The starting design is an 82-residue minibinder set against Replication factor A protein 3 from Petrosaviidae.

Target: MDTSSPAAIVNGEILNKFVGRRVRTVVQVQRNEGGMVFGQSTDGHQLTIKSAMDIPVSHFMEVYGIAEHNQTIRAEVCTDFGPNFDAKAFDGLCKLANDKFKHLFL

Starting binder: MNYFHFRGGDLYVVIGVDDDGGIYLFVWDEDLETLEFYKAPGVEMSEEEARRMIRDSKEAIRRYPPISDMTEALKLLFVKRR

In silico complex, binder last:
Amino acid sequence: MDTSSPAAIVNGEILNKFVGRRVRTVVQVQRNEGGMVFGQSTDGHQLTIKSAMDIPVSHFMEVYGIAEHNQTIRAEVCTDFGPNFDAKAFDGLCKLANDKFKHLFL
Amino acid sequence: MNYFHFRGGDLYVVIGVDDDGGIYLFVWDEDLETLEFYKAPGVEMSEEEARRMIRDSKEAIRRYPPISDMTEALKLLFVKRR
């Protein structure tokens, strides 16, 4: 699967609008369990990441994957962004990108 | 302030992050030479600051190739320098 394909940049608030679609988001890792990551989105929602890498707790992980029901993403590519990520700024980008300019970030 | 741009179809999209974490979005249509400016809610910016950022965004588009790797762009924009 080509990871360069367009994906909506989302936060937890809007994730449910993209079920079945490819998304890109960032979560702060809270817990790792057997190929699953439980993390907090940049706007404070609890997300579940299936097929995830084992990323250190408190690190931020970018997730590129398919959105599923119940605030879940089936990961295709995960990237460790480390412990120092500007979550507030990223959430601001999500709001701008999904207001008028959704098509530019697909 | 950090700026990065990429192409969204026929438009240039410039994303800026200021030193306080404010987010700015500039959308530029090269053919029509129009530029739209948007800022995230709660961001404060003077008129002089806005004009400077528009100029800097146009210069960035002219000088640098667009970033095609969104993961790298997000790292450069949002991963904090120590």
């Amino acid at each position: 699967m080509d990871t360069s394909s367009p994906a909506a940049i989302v936060n937890g608030e809007i994730l449910n609008k993209f079920v079945g679609r490819r998304v890109r988001t960032v979560v702060q890792v809270q817990r790792n369990e057997g190929g699953m990551v439980f993390g907090q989105s940049t706007d404070g929602h609890q997300l579940t990441i299936k097929s995830a890498m084992d990323i250190p707790v408190s690190h931020f992980m970018e997730v590129y994957g398919i959105a599923e029901h119940n605030q879940t993403i089936r990961a295709e590519v995960c990237t460790d962004f480390g412990p120092n990520f500007d979550a507030k700024a990223f959430d601001g980008l999500c709001k701008l990108a999904n207001d008028k300019f959704k098509h530019l970030f697909l | 302030m950090n700026y990065f741009h990429f192409r969204g179809g026929d438009l240039y999209v410039v994303i800026g992050v200021d030193d306080d974490g404010g987010i700015y979005l500039f959308v530029w249509d090269e053919d029509l030479e129009t530029l739209e400016f948007y800022k995230a809610p709660g961001v404060e910016m003077s008129e002089e600051e806005a004009r400077r950022m528009i100029r800097d965004s146009k210069e960035a588009i002219r000088r640098y190739p667009p970033i095609s790797d969104m993961t790298e762009a997000l790292k450069l924009l949002f991963v904090k320098r120590r």

The binder's sheet presents Phe6, Val13, Ile15, Ile23 and Leu25 to a hydrophobic, mostly helical target surface that includes Leu93, Leu96, Phe101, Leu104 and Phe105. Its second helix lays Met70, Thr71, Leu74 and Phe78 across the region of target Arg24, Phe81 and Phe90. Near its C terminus, the binder's backbone hydrogen-bonds to that of target Asn84 and Asp86.

Every structure and every effect on binding here is a computational prediction, not a measurement. Each variant mutates the incumbent, the best binder so far, and is compared with it.

## Variant 1: T71L

Problem: What happens when T71L puts leucine into the binder's second helix?

Solution: The modelled interface deteriorates severely, and the start remains the incumbent. Binder Thr71 hydrogen-bonds to target Arg24 and Glu62 and rests against target Thr79 and Phe81, whereas the variant cannot be placed reliably. Leucine is bulkier and has no hydroxyl, so it probably suits these charged partners poorly.

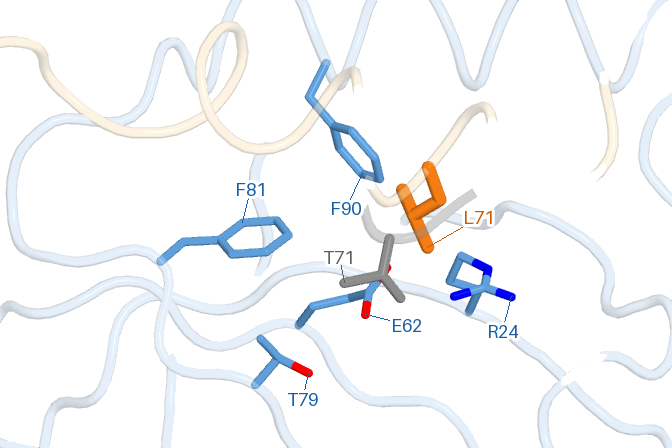
T71L laid onto the earlier pose, with the old side chain gray, the new one orange, and target Arg24, Glu62 and Phe81 blue. In every panel, a dashed line is a polar contact in that particular model; the text follows the consensus of the predictions, so the two can differ.

## Variant 2: G8R

Problem: How does G8R, adding a long side chain to the first strand, fare?

Solution: It is predicted to be helpful and is carried forward. Binder Gly8 only grazes target Leu104, while arginine lies against it and hydrogen-bonds to its backbone. Binder Glu36 also gains a salt bridge to target Lys100. Fuller coverage of the leucine plausibly contributes.

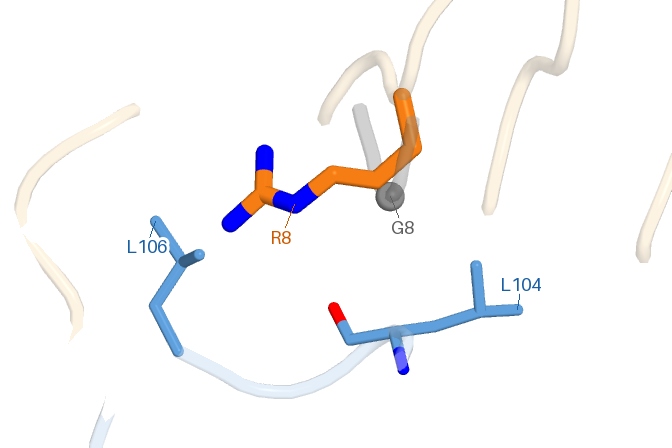
G8R beside target Leu104 and Leu106.

## Variant 3: K80R

Problem: Does K80R, exchanging positive residues in the binder's tail, matter?

Solution: The mutation is predicted to be harmless but no help, so lysine stays. Arginine keeps the backbone hydrogen bond to target Asn84 and adds a salt bridge to target Asp86, while binder Leu25 loses touch with target Leu96. Surface ion pairs often yield little because water competes for them.

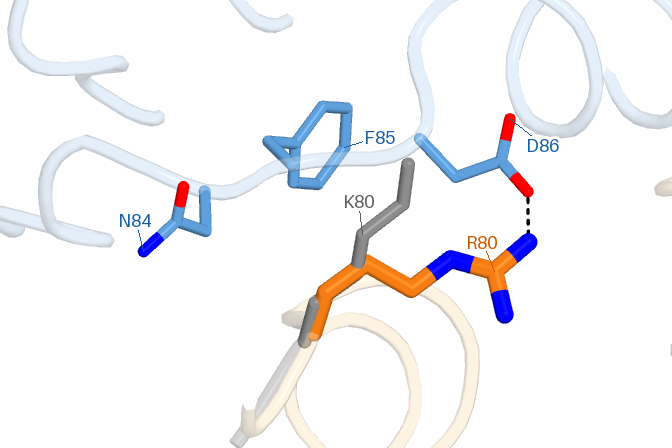
K80R with target Asn84, Phe85 and Asp86.

## Variant 4: R8K

Problem: What does the opposite exchange, R8K, do on the first strand?

Solution: Expected binding is about the same, and arginine remains. Lysine still meets target Leu104, but its hydrogen bond goes to the backbone of target Leu106. The binder's Glu36 salt bridge and its Leu25 contact with target Leu96 lapse without evident cost.

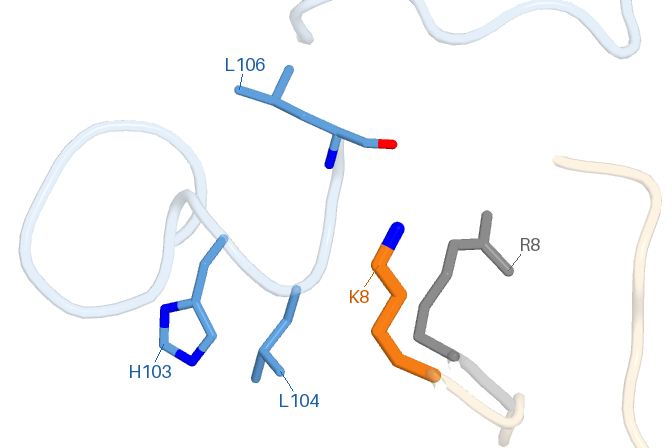
R8K near target His103, Leu104 and Leu106.

## Variant 5: K80Q

Problem: What if K80Q removes a charge from the tail?

Solution: The modelled interface holds level, and the incumbent stands. Like lysine, glutamine touches target Asn84 and Asp86 and keeps the backbone hydrogen bond, so the charge appears dispensable.

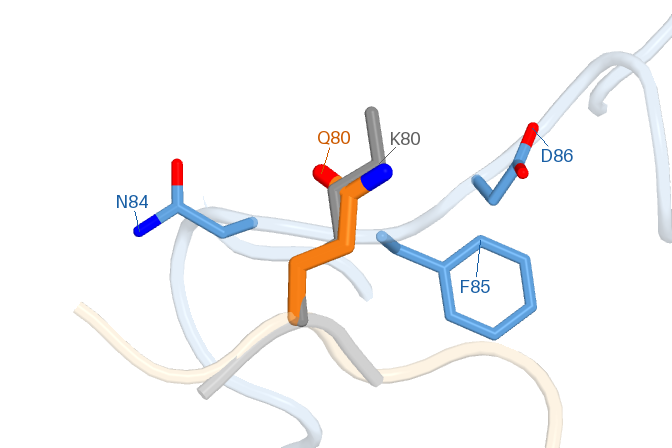
K80Q alongside target Asn84, Phe85 and Asp86.

## Variant 6: R8Q

Problem: And if R8Q removes the charge at binder position 8?

Solution: This is predicted to be harmless, though it is not adopted. Glutamine leans on target Leu104 without the hydrogen bond, and binder Glu36 loses its salt bridge. Arginine, lysine and glutamine all cover that leucine, which suggests that this contact is their advantage over glycine.

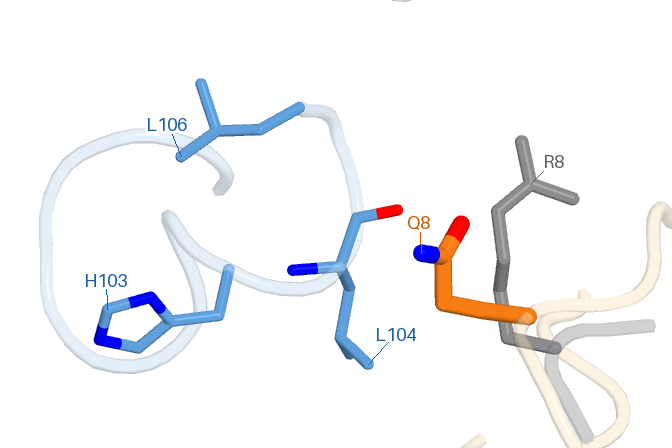
R8Q with target His103, Leu104 and Leu106.

## Variant 7: K75R

Problem: How does the second helix take K75R?

Solution: Predicted binding hardly moves, so lysine is retained. Either side chain lies against target Phe81, and arginine finds no new partner. Binder Leu25 again slips away from target Leu96.

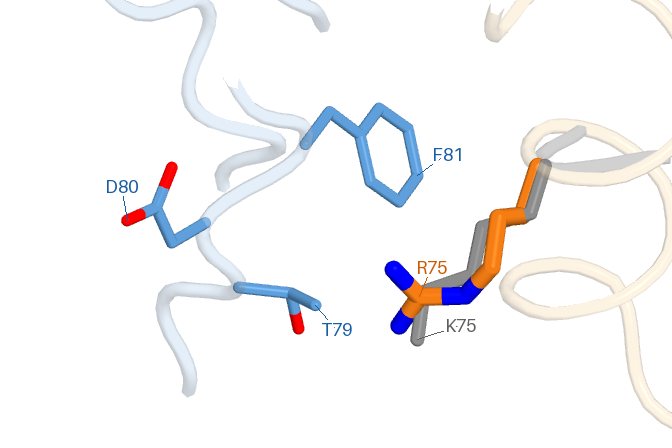
K75R near target Thr79, Asp80 and Phe81.

## Variant 8: E33N

Problem: What follows when E33N neutralizes a binder loop residue?

Solution: The variant is expected to bind about equally well and is set aside. Neither glutamate nor asparagine makes lasting contact with the target.

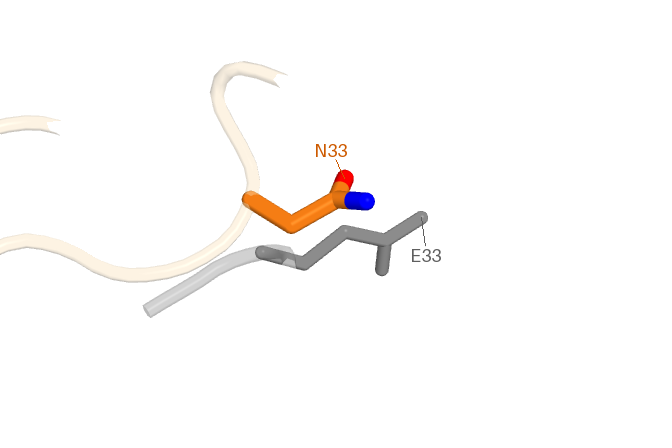
E33N, with the old binder laid onto the new pose and no target residue close enough to draw.

## Variant 9: F37Y

Problem: Does adding a hydroxyl on the fourth strand, through F37Y, change anything?

Solution: The predicted effect is neutral, and phenylalanine stays. Neither ring engages the target steadily, so the hydroxyl gains no partner there.

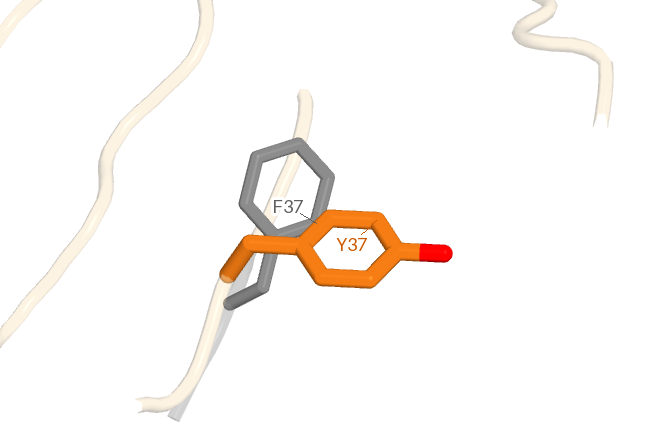
F37Y, with no target residue in drawing range.

## Variant 10: V13I

Problem: What does one more carbon do when V13I alters the second strand?

Solution: The modelled interface is no better or worse, leaving valine in place. Both residues touch target Leu104. Nearby, target Leu96 trades contact with binder Leu25 for binder Ala40.

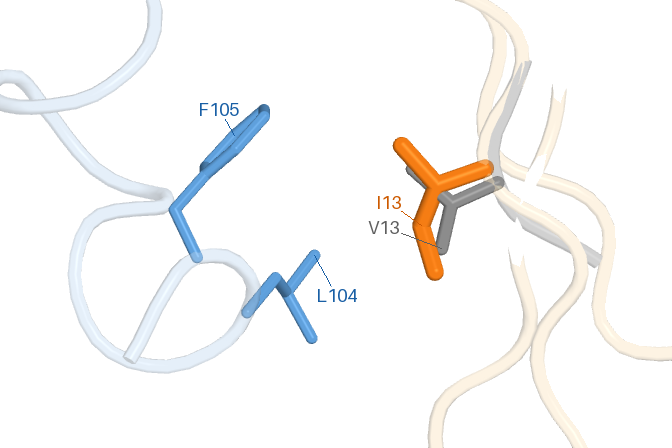
V13I beside target Leu104 and Phe105.

## Variant 11: K80V

Problem: How does the tail respond to the short, branched side chain of K80V?

Solution: Valine is predicted to be harmless, without displacing the incumbent. It touches target Phe85 in place of Asp86, and binder Leu25 loses target Leu96. The backbone hydrogen bond to target Asn84 survives with lysine, arginine, glutamine and valine, so this position probably works through its main chain.

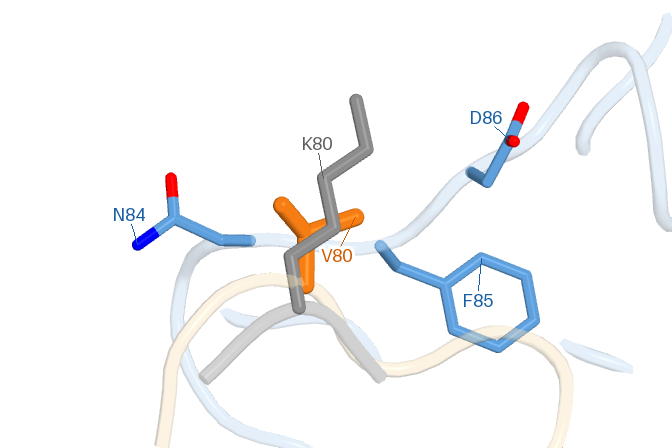
K80V with target Asn84, Phe85 and Asp86.

## Variant 12: F4Q

Problem: What comes of F4Q, replacing a first-strand ring with an amide?

Solution: This variant is expected to be a stronger binder and becomes the incumbent. Neither residue holds a contact with the target, and binder Glu36 loses its salt bridge to target Lys100. The contacts do not explain the gain.

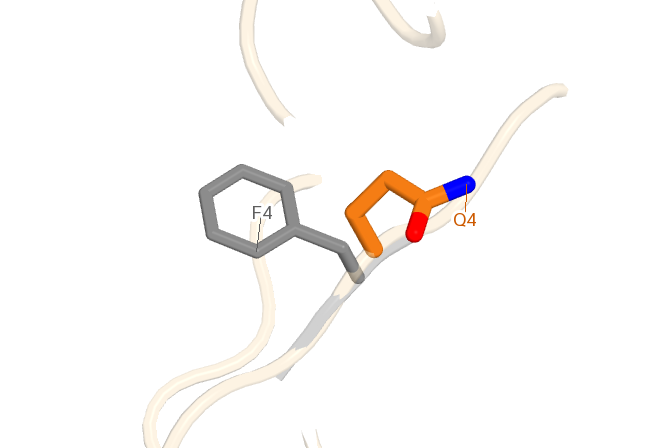
F4Q, with no target residue near enough to show.

## Variant 13: V79I

Problem: Is the tail sensitive to the enlargement V79I?

Solution: Predicted binding is essentially unchanged, so valine remains. Isoleucine meets target Phe81 just as valine does, and its extra carbon reaches nothing new.

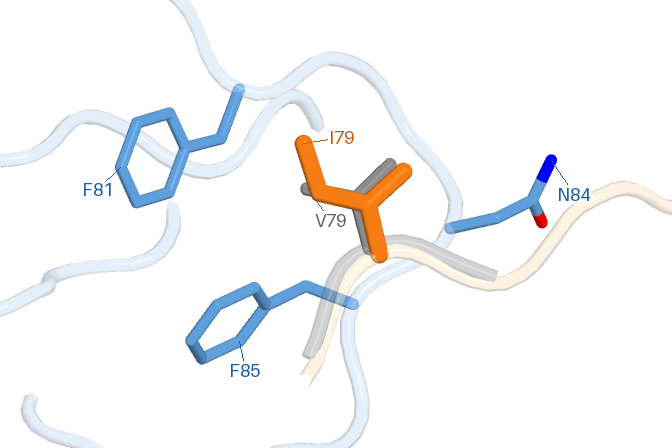
V79I near target Phe81, Asn84 and Phe85.

## Variant 14: K75D

Problem: What happens when K75D reverses a charge on the second helix?

Solution: The reversal is predicted to be harmless, but is not kept. Aspartate touches target Phe81, as lysine and arginine do, suggesting that charge matters little to this contact.

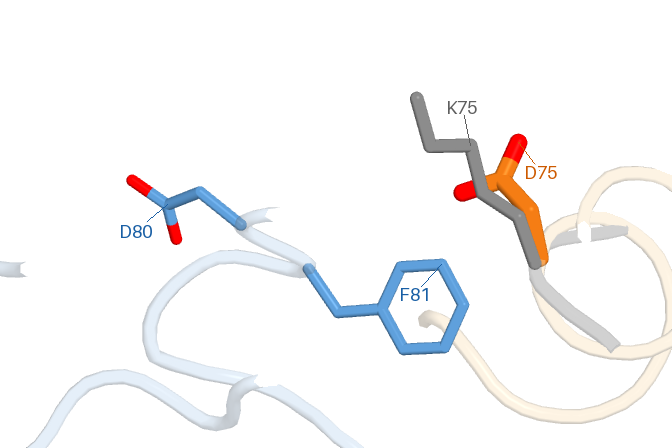
K75D beside target Asp80 and Phe81.

## Variant 15: T34L

Problem: How does T34L, making a binder loop more hydrophobic, turn out?

Solution: The modelled interface improves, and leucine is carried forward. Neither residue steadily touches the target. Elsewhere, binder Tyr38 gains target Leu96, binder Ile15 and Ile23 lose target Leu93, and binder Val27 loses target Leu104. The sheet may settle differently, but these shifts give no clear cause.

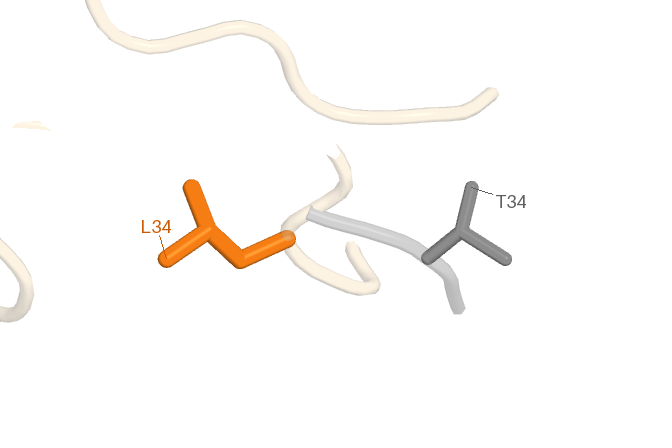
T34L, with the old binder laid onto the new pose and no target residue in drawing range.

## Variant 16: L25F

Problem: What does L25F achieve by putting a ring on the third strand?

Solution: The variant is expected to be a weaker binder, so leucine stays. Phenylalanine keeps target Leu96, Phe101 and Phe105 and adds Leu93. Binder Ile23 also regains target Leu93, but binder Tyr38 loses target Leu96. The ring may crowd an already filled space: touching more residues need not mean fitting better.

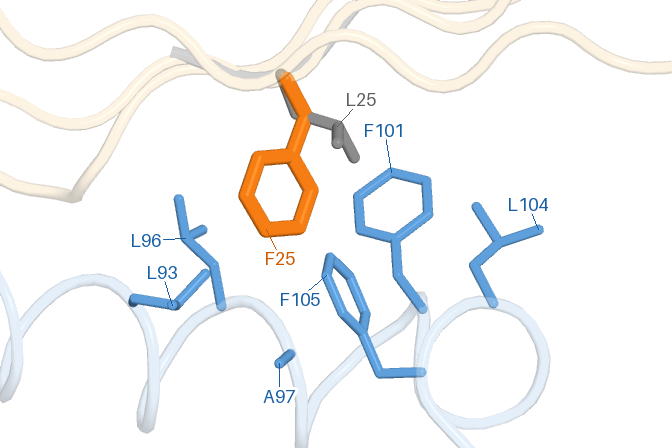
L25F among target Leu93, Leu96, Phe101 and Phe105.

## Variant 17: G22N

Problem: What if G22N gives the third strand a small polar side chain?

Solution: The mutation is predicted to be helpful and joins the incumbent. Glycine has no stable target contact, whereas asparagine brushes target Lys88, and binder Asp20 gains a backbone hydrogen bond to that lysine. The benefit may be indirect, through the shape of the adjoining loop.

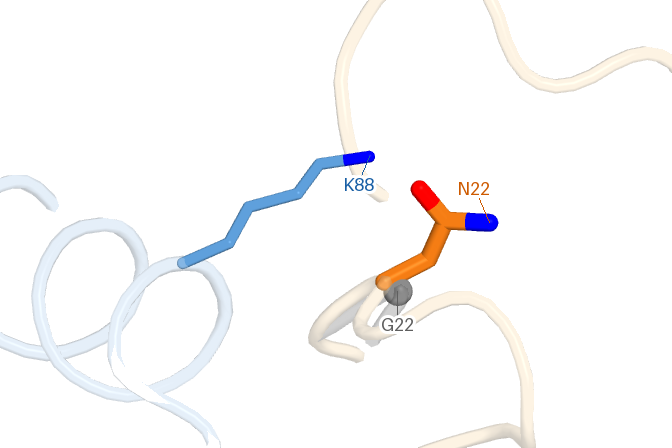
G22N beside target Lys88.

## Variant 18: A73F

Problem: How does the second helix respond to the added bulk of A73F?

Solution: The modelled interface improves, making this the incumbent. Neither alanine nor phenylalanine has a persistent target contact, though binder Phe6 now reaches target Leu104. The ring might adjust the binder's own packing, but the contacts leave the cause open.

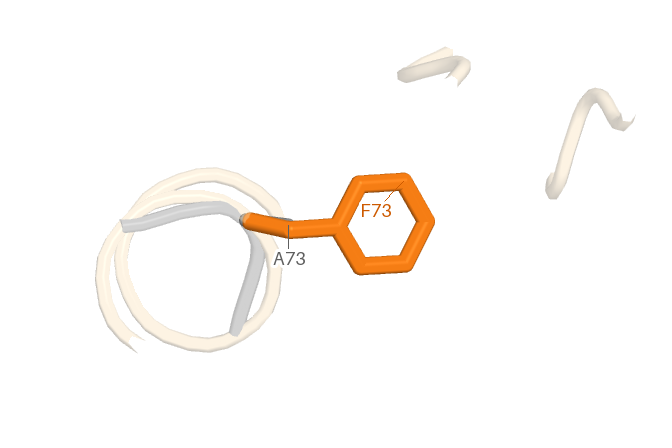
A73F, with no target residue close enough to appear.

## Variant 19: I15V

Problem: What results when I15V trims a carbon from the second strand?

Solution: Expected binding stays about level, and isoleucine is retained. In the incumbent it touches target Phe105 and, once again, Leu93, while valine reaches only Phe105. Binder Arg8 gains a hydrogen bond to the backbone of target Leu106.

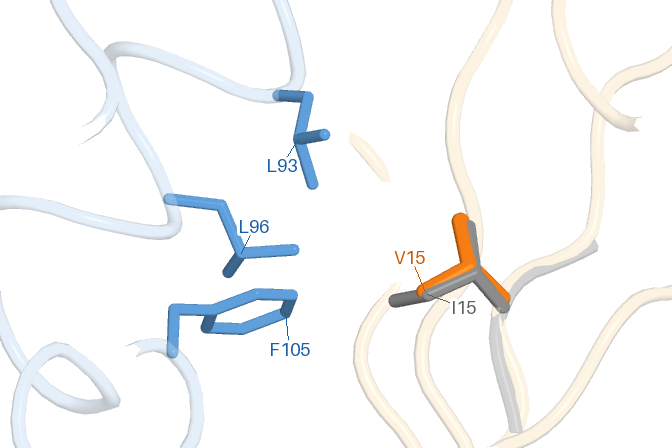
I15V with target Leu93, Leu96 and Phe105.

## The resulting design

The best design carries F4Q, G8R, G22N, T34L and A73F, and is expected to be a far stronger binder than the start.

Final binder: MNYQHFRRGDLYVVIGVDDDGNIYLFVWDEDLELLEFYKAPGVEMSEEEARRMIRDSKEAIRRYPPISDMTEFLKLLFVKRR

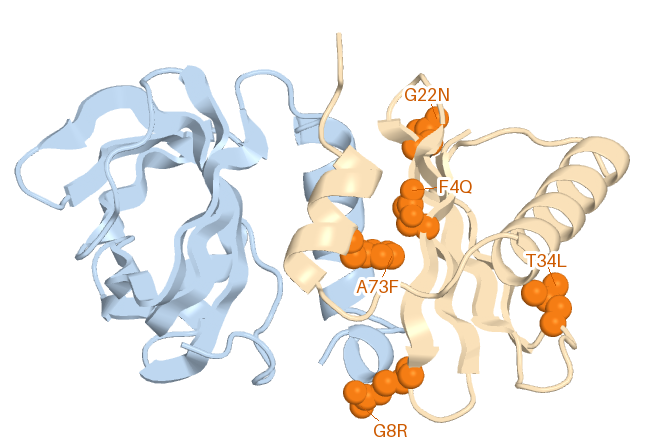
The final complex, with the target pale blue, the binder pale orange and the side chains that differ from the start as orange spheres.

## What this target wants

The predictions favor a broad hydrophobic face with a polar anchor. On the binder's sheet, Phe6, Val13, Ile15, Leu25 and Tyr38 cover the target's nonpolar patch from Leu93 to Phe105. Small aliphatic exchanges are tolerated at binder positions 13 and 15, while position 25 prefers leucine to phenylalanine. On the helix, binder Met70, Leu74 and Phe78 supply nonpolar contacts, although no variant tests them. Binder Thr71 offers a small hydroxyl-bearing side chain to target Arg24 and Glu62, and leucine there is the clearest thing to avoid.

At the edges, the predictions favor a side chain at binder position 8 long enough to cover target Leu104, charged or not, and asparagine over glycine at position 22. Binder position 80 accepts varied side chains while its backbone pairs with target Asn84, and position 75 accepts either charge. Added salt bridges alone promise little. Binder Gln4, Leu34 and Phe73 are favored without steady target contacts, so positions outside the contact surface deserve attention too.